# Nanobody interface review: an IS200/IS605 family transposase

The target is an IS200/IS605 family transposase from Anaplasmataceae.

Target sequence: MDYKHSSHSTFDLKYHVVFCTKYRYRILTGEIAVRTREIIRETCVTNYVDIVSGNITPDHLHMLISMPPSIALSKLIQYIKGKSSRKLFQEFEQLKKRYWGQHLWARGYFAVTVGNVNSTDVQKYIEEQGVHHKHNNFNISEF

Starting nanobody: QVQLQESGGGLVQPGGSLRLSCAASGTILSPILNGWYRQAPGKERELVASIFLNGNTEYAESVEGRFTISRDNVKNTLYLQMNSLKPEDTAMYYCRDFMRDSWGQGTQVTVSS

In silico complex, binder last:
Amino acid sequence: MDYKHSSHSTFDLKYHVVFCTKYRYRILTGEIAVRTREIIRETCVTNYVDIVSGNITPDHLHMLISMPPSIALSKLIQYIKGKSSRKLFQEFEQLKKRYWGQHLWARGYFAVTVGNVNSTDVQKYIEEQGVHHKHNNFNISEF
Amino acid sequence: QVQLQESGGGLVQPGGSLRLSCAASGTILSPILNGWYRQAPGKERELVASIFLNGNTEYAESVEGRFTISRDNVKNTLYLQMNSLKPEDTAMYYCRDFMRDSWGQGTQVTVSS
């Protein structure tokens, strides 16, 4: 039997991901938003994850990401939340005090798998959400 | 575009119960991370409860143990069961779609003896 396990037959896995700050405090602004974007980009690059599109608002963020088969989405989110909370608390003392150095992010997240047919529509949707928050939009070219 | 409609508010005595509903229609592509917020006169809107895709919930300390958030994905409806209501729970209650930072028009809850 000539059966191939083609990695391409498992398709380009894209996720629309949303997660938010604990208590919805509006802290993802200014320098904190900039650093959060940098930390997410670094974590994604290290794990071979492409950020197709994204938007940071003061209390939550959206990403459309393309995942390699080598990492599970839940593990990537764990890395992003862990690294960002540690670094942001080290760099922004007022933020650390507000959260008592604990639980910057709410424990949950939202993710929807996006097929190749739908990924352009999702990218456009995320970018259109960012019209009202245009300084917080980001994509691969902005990293 | 998500359109949100809250219902179930009203006048209730202290210790009473109400169940709020938020029907979402027109949802396209958005992951719905719905939560309930409230705003008392002269105060800022505050988070009351959230429910995440994995079913985890989050509550304001002032309502924990008394309020329960739930979601019916088939009806695309968010609920807030409010028990042991107190006068300080009096507020306009809103549901929120995180994907569009959009809000419903609100439903008034008044707790008075």
């Amino acid at each position: 039997m000539d059966y191939k396990h083609s990695s391409h037959s498992t398709f380009d896995l894209k996720y629309h991901v949303v997660f938010c700050t604990k208590y919805r405090y509006r802290i993802l602004t200014g320098e904190i938003a900039v650093r959060t974007r940098e930390i997410i980009r670094e974590t994604c690059v290290t794990n071979y994850v492409d950020i197709v599109s994204g938007n940071i608002t003061p209390d939550h963020l959206h990403m459309l990401i393309s995942m390699p088969p080598s990492i599970a989405l839940s593990k990537l989110i764990q890395y992003i939340k862990g690294k960002s909370s540690r670094k942001l608390f080290q760099e922004f003392e007022q933020l650390k005090k507000r959260y008592w150095g604990q639980h910057l992010w709410a424990r949950g997240y939202f993710a929807v798998t996006v097929g190749n047919v739908n990924s352009t529509d999702v990218q456009k949707y995320i970018e259109e959400q960012g019209v009202h928050h245009k300084h917080n939009n980001f994509n691969i070219s902005e990293f | 575009q998500v359109q949100l409609q809250e219902s179930g508010g009203g006048l209730v005595q202290p210790g009473g119960s109400l169940r709020l509903s938020c029907a979402a229609s027109g949802t396209i592509l958005s992951p719905i991370l719905n939560g309930w917020y409230r705003q008392a006169p002269g105060k800022e809107r505050e988070l009351v409860a959230s429910i995440f895709l994995n079913g985890n919930t989050e509550y304001a300390e002032s309502v924990e143990g008394r309020f329960t958030i739930s979601r019916d994905n088939v009806k695309n409806t968010l609920y807030l069961q409010m028990n042991s209501l107190k006068p300080e729970d009096t507020a306009m209650y809103y549901c929120r779609d995180f994907m569009r930072d959009s809000w419903g028009q609100g439903t008034q809850v008044t707790v008075s003896s």

All structures and binding changes described here are computational predictions, not experimental observations.

## CDR2 and the charged patch around target R24

The first mutant carries E58L in the binder's CDR2 (numbering is sequential along each chain), replacing a glutamate that forms a salt bridge with target R24. Predicted affinity is far lower than for the starting design, which remains the reference. The mutant has no reliable pose, probably because leucine cannot pair with the arginine's positive charge.

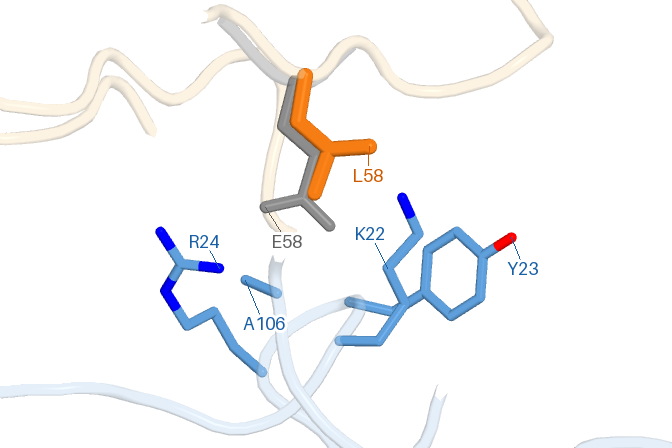
E58L near target Y23 and R24, with the old side chain gray, the new one orange and target residues blue. In every panel, a dashed line is a polar contact in that particular model; only those that persist from model to model count as bonds in the text.

The next mutant combines F52R and R96K. Binder F52 rests against target C20, A106 and G108, while R96 in CDR3 forms a salt bridge with target D59, close to the like charge of target R26. The modelled interface deteriorates sharply, and the pair is dropped. No dependable contacts emerge. Putting a charge in place of a packed ring may be costly, but so may altering the salt bridge's geometry.

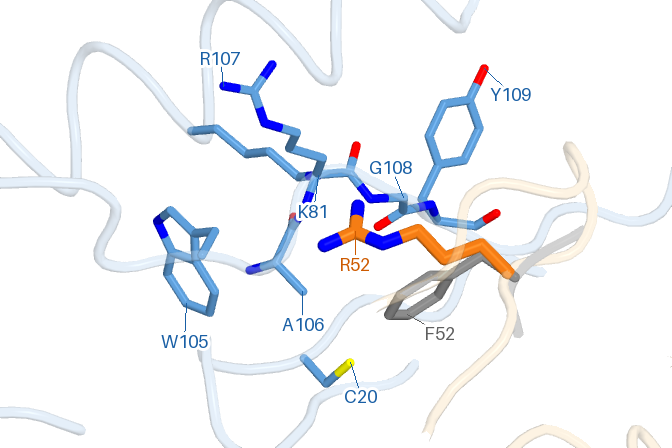
F52R beside target C20, A106 and G108.

S50R, L53F and R96Q come together. Binder S50 hydrogen-bonds to target R24, L53 lies against target F110 and A111, and R96 pairs with target D59. This mutant is predicted to bind far worse, and its placement is uncertain. An arginine at 50 could repel target R24 and glutamine gives up the charge facing target D59, though no single replacement can be blamed.

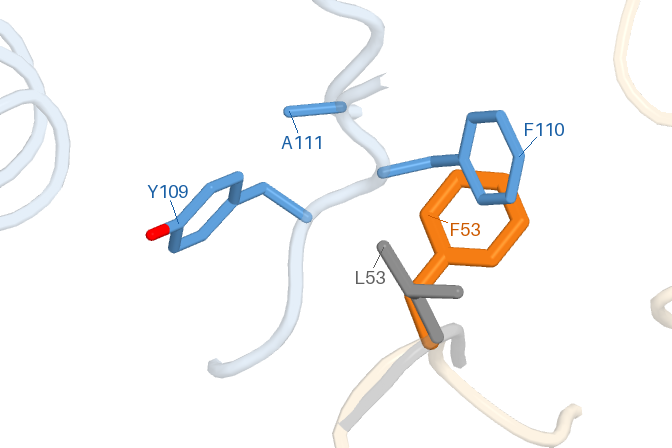
L53F beside target F110 and A111.

## CDR1 and the surface around target C20

L33I alters a CDR1 leucine that only grazes target F110. Predicted affinity is essentially unchanged, so the reference keeps leucine. The isoleucine meets target C20, and binder E58 gains a contact with target K22, but these additions bring no evident benefit. The position seems to accept a different shape of the same size and hydrophobicity.

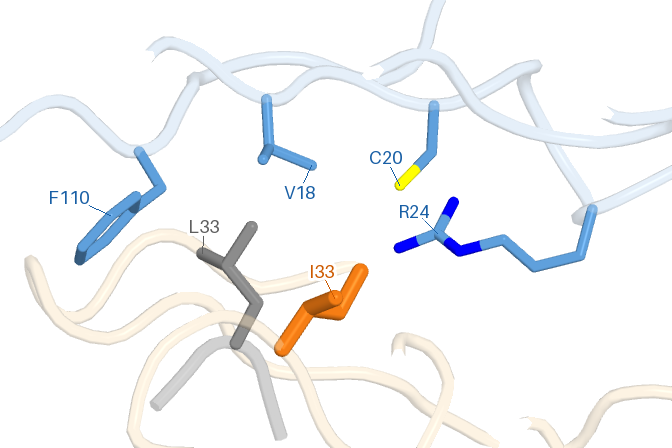
L33I among target V18, C20 and F110.

Another mutant joins S30T and P31S in CDR1 with E58R. Binder S30 brushes target Y125, P31 has no lasting contact, and E58 is the partner of target R24. The modelled interaction gets much weaker, with no trustworthy pose. Charge reversal opposite the arginine is the likeliest cause, in line with E58L, although losing the proline could also loosen CDR1.

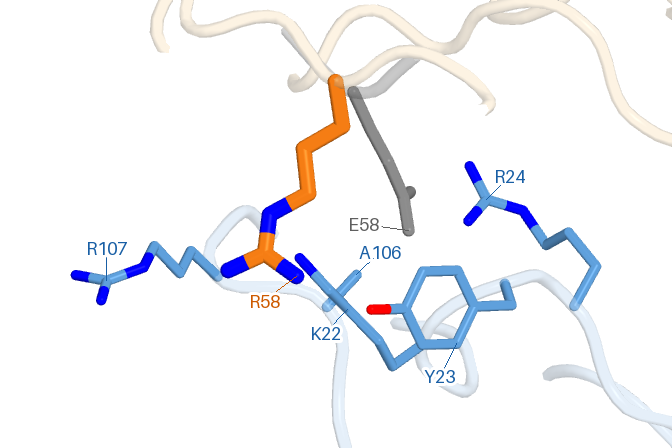
E58R near target K22, Y23 and R24.

L33V returns to the binder leucine at the fringe of target F110. The mutant is predicted to bind worse and is set aside. Its contacts cannot be read with confidence. Since isoleucine is tolerated and also branches next to the backbone, valine's smaller size is a more plausible cause than its branching.

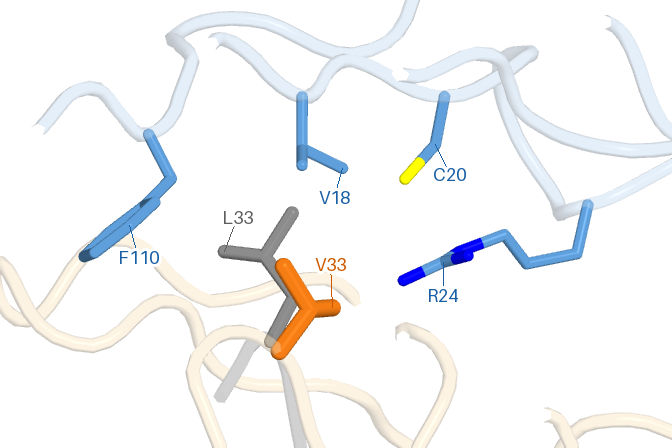
L33V among target V18, C20 and F110.

F52Y and M99A change two packing residues: binder F52, against target C20, A106 and G108, and binder M99, against target H16, H62 and Y125. Predicted affinity is lower, and the starting design is still the reference. The pose is unresolved. Alanine removes most of a long nonpolar side chain, and tyrosine adds a hydroxyl that may lack a partner, so either could be responsible.

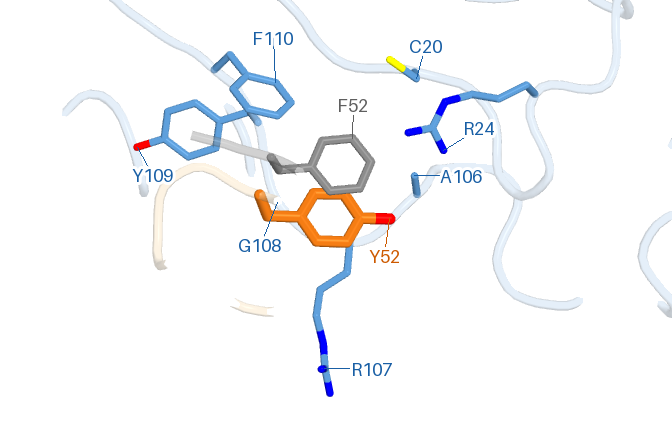
F52Y beside target C20, A106 and G108.

## CDR2 along target G108 to F110, and CDR3 near target R26

N34T, L53K and E58D are tried together. Binder N34 makes no consistent contact, L53 touches target F110 and A111, and E58 pairs with target R24. The modelled interface improves, and this mutant becomes the reference. D58 keeps the salt bridge, K53 still lies against target F110, T34 stays out of contact, and binder L33 now reaches target C20. The shorter acid may hold the arginine in a better position, and lysine's hydrocarbon stem can stand in for leucine against a ring. The gain belongs to the three as a set.

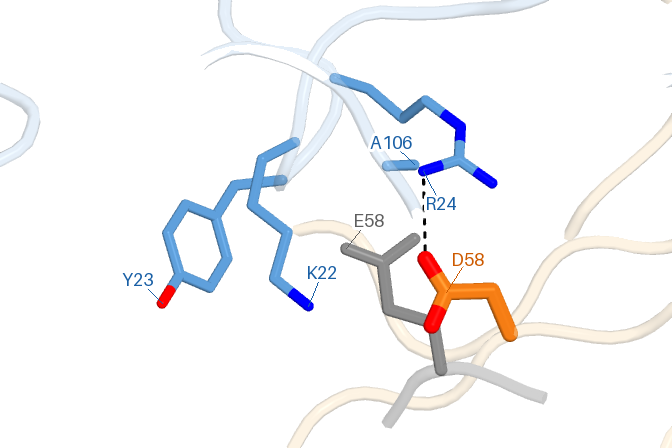
E58D near target K22, Y23 and R24.

On this background, N54T and D101E replace a binder asparagine lying against target F110 and an aspartate that forms a salt bridge with target R26. The mutant is predicted to bind far worse, so neither is kept. It yields no credible pose, and the contacts do not explain so large a loss from such mild changes. Threonine's branching or glutamate's extra length may fit poorly.

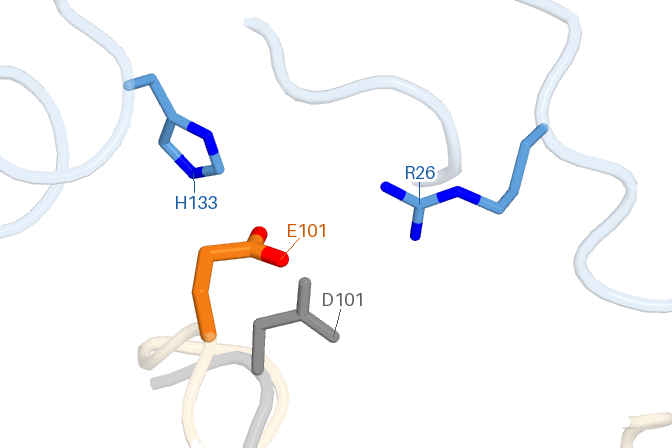
D101E near target R26 and H133.

R100K changes a CDR3 residue whose link to the target is a backbone hydrogen bond with Q129. The modelled interaction holds about level, and arginine stays in the reference. K100 has no persistent contact, which suggests that this hydrogen bond contributes little.

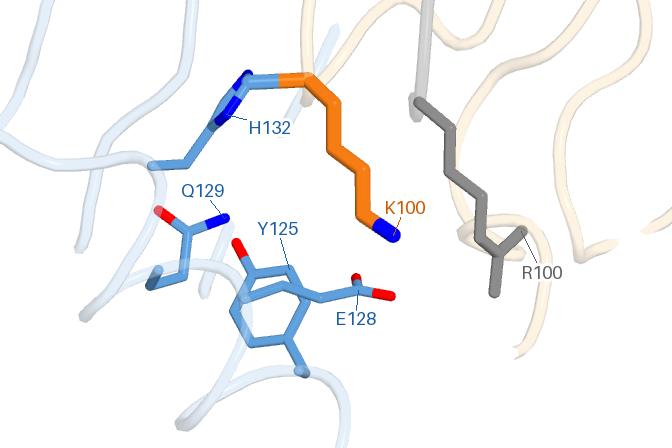
R100K near target Y125, E128 and Q129.

N56L replaces a CDR2 asparagine that hydrogen-bonds to the backbone of target Y109. Predicted affinity is higher, and the replacement joins the reference. L56 settles against target G108, while three contacts disappear: binder L33 with target C20, binder F52 with target Y109, and binder F98 with target D59. Glycine leaves its backbone open to close approach, and covering it with a nonpolar side chain may be worth more than a hydrogen bond for which water competes.

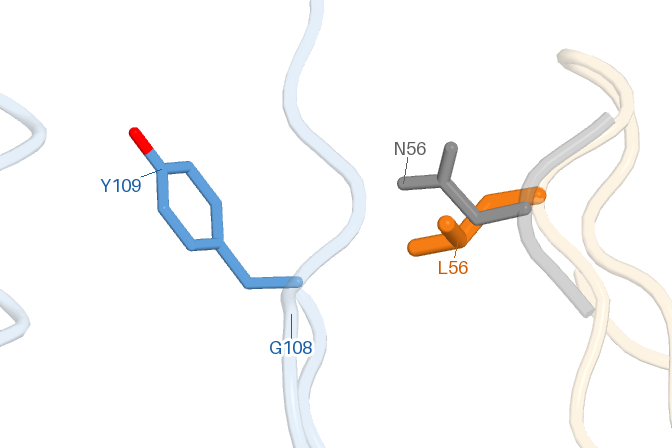
N56L beside target G108 and Y109.

The following mutant carries N54Y, M99K and D101L. In the reference, binder N54 touches target F110, and M99 sits among target V18, H60, Y125 and Q129. Binder D101 pairs with target R26 and touches target H133. The modelled interface deteriorates severely, leaving no reliable pose. Plausible costs include a charge in methionine's packed site, the lost salt bridge and added bulk at 54.

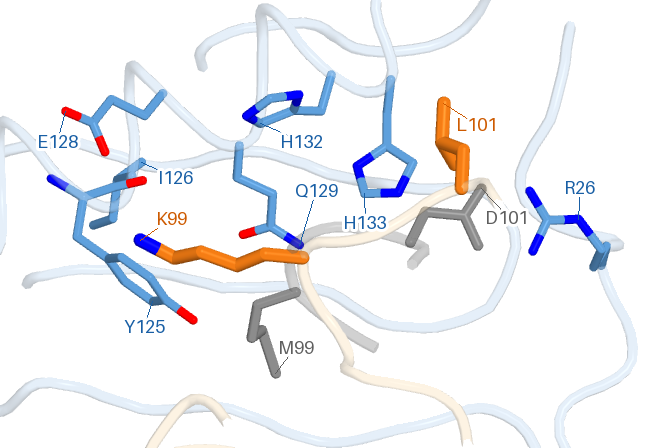
M99K and D101L near target R26, Y125, Q129 and H133.

N54Y is next paired with S50K, changing the binder's contact with target F110 and its serine hydrogen bond to target R24. Predicted affinity is much lower, and the reference stands. The new contacts are uncertain. As with S50R, a long positive side chain may crowd and repel target R24, but the tyrosine is shared with the previous mutant and is equally suspect.

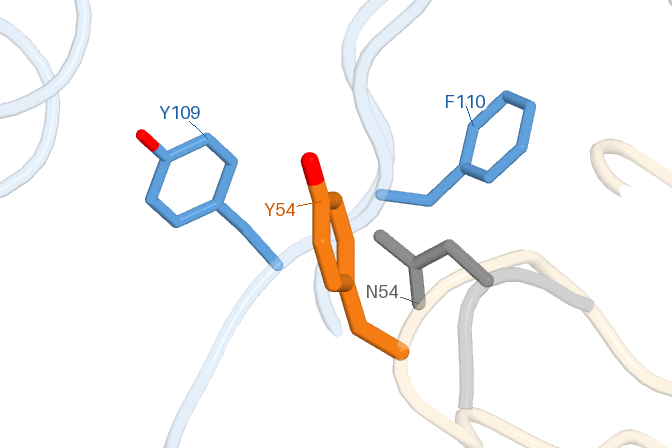
N54Y beside target Y109 and F110.

## CDR3 and CDR1 against the target's strands

S30N and F98V replace a binder serine that now has no regular contact and a phenylalanine resting on target R24. The modelled interaction gets stronger, and both replacements enter the reference. V98 nestles against target H60, binder L33 regains target C20, and N30 makes no stable contact. A compact hydrophobic residue may let CDR3 sit more closely on the strand, although an indirect contribution from N30 cannot be excluded.

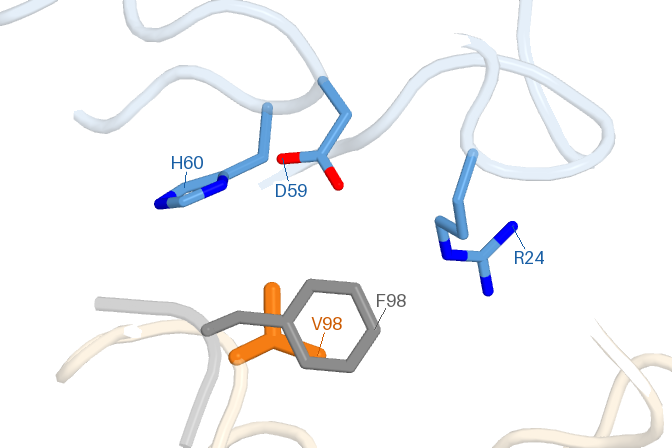
F98V among target R24, D59 and H60.

R96Y replaces the binder arginine that pairs with target D59 while lying near target R26. The mutant is predicted to bind far worse and cannot be placed with confidence. The salt bridge apparently matters more than any relief from the neighbouring positive charge, though the ring may also fit badly. The earlier lysine and glutamine mutants are consistent with a preference for arginine, but both carry other replacements.

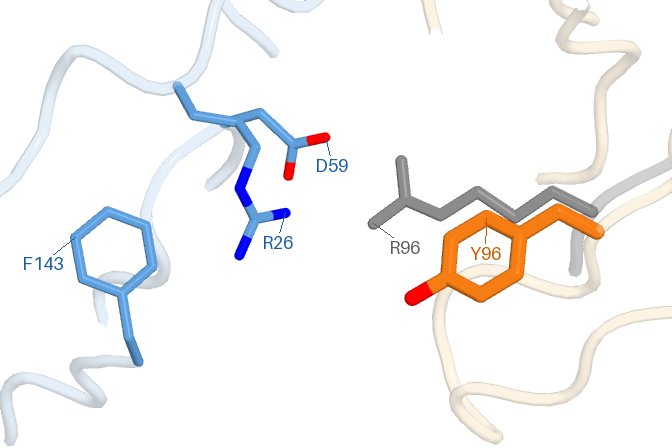
R96Y near target R26, D59 and F143.

V98K and R100A change the binder valine against target H60 and an arginine that by now has no enduring contact. Predicted affinity is far lower, and both are discarded. No clear pose results. Forcing a charged group into valine's packing site is the more likely problem, although alanine at 100 also removes a charge that the tolerated R100K preserves.

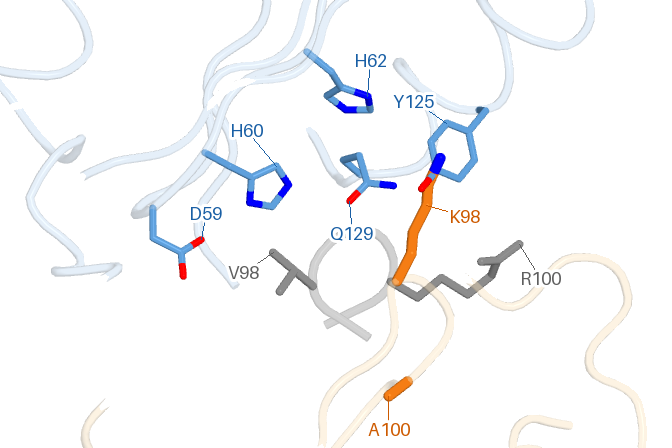
V98K and R100A near target D59, H60 and Q129.

I32F and D101G alter a CDR1 isoleucine lying against target V18 and F110 and a CDR3 aspartate that now touches target F143. The modelled interface deteriorates greatly, and the reference is unchanged. With the pose in doubt, the cause is open: phenylalanine may be too large for its site, or glycine may make CDR3 too flexible.

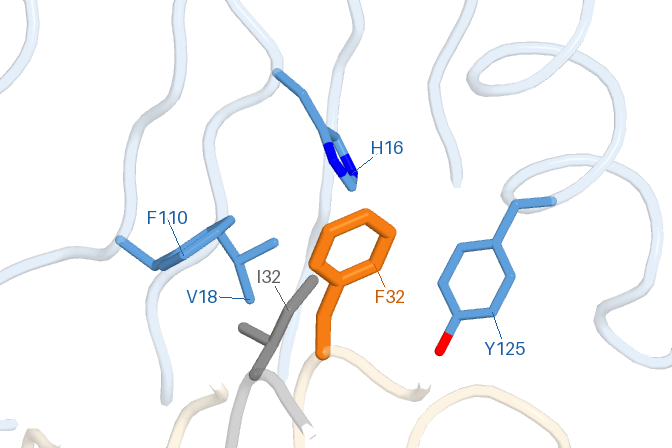
I32F among target H16, V18, F110 and Y125.

## The interface as a whole

The best design carries S30N, N34T, L53K, N56L, E58D and F98V. It is predicted to bind far better than the starting nanobody, with moderate confidence in the modelled interface.

Final nanobody: QVQLQESGGGLVQPGGSLRLSCAASGTILNPILTGWYRQAPGKERELVASIFKNGLTDYAESVEGRFTISRDNVKNTLYLQMNSLKPEDTAMYYCRDVMRDSWGQGTQVTVSS

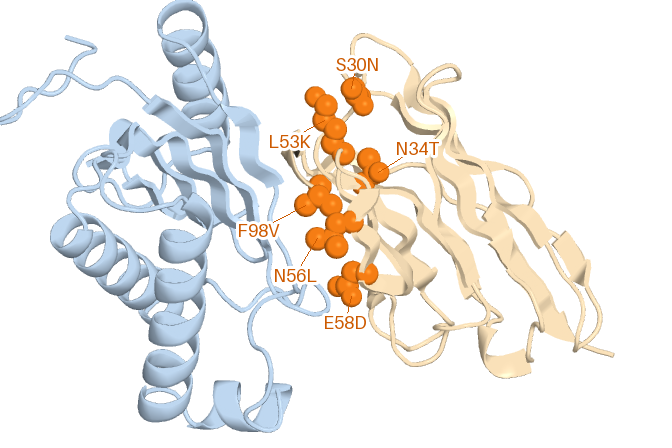
The whole final complex, with the target pale blue, the binder pale orange and side chains that differ from the start as orange spheres.

The predictions favor a binder that matches two target charges. Target R24 takes an acid at binder position 58, aspartate in the best design, supported by a hydrogen bond from binder S50 and packing from framework Y37 and L47. Target D59 takes an arginine at binder position 96, despite the nearby target R26.

Around these pairs, the predictions favor closely fitted, largely nonpolar packing. Leucine at binder 56 covers target G108 and is the only gain traced to a single replacement. Valine at 98 meets target H60, and methionine at 99 spans target V18, H60, H62 and Y125. Binder I32, F52, K53 and N54 gather around target F110, while a residue of leucine's size at 33 reaches target C20.

The clearest things to avoid are removing the charge at binder 58 or 96 and shrinking 33 to valine. Positive side chains at 50, 52, 98 or 99, and replacements of binder N54 or D101, also accompany much lower predicted affinity, though that evidence comes only from combined mutants.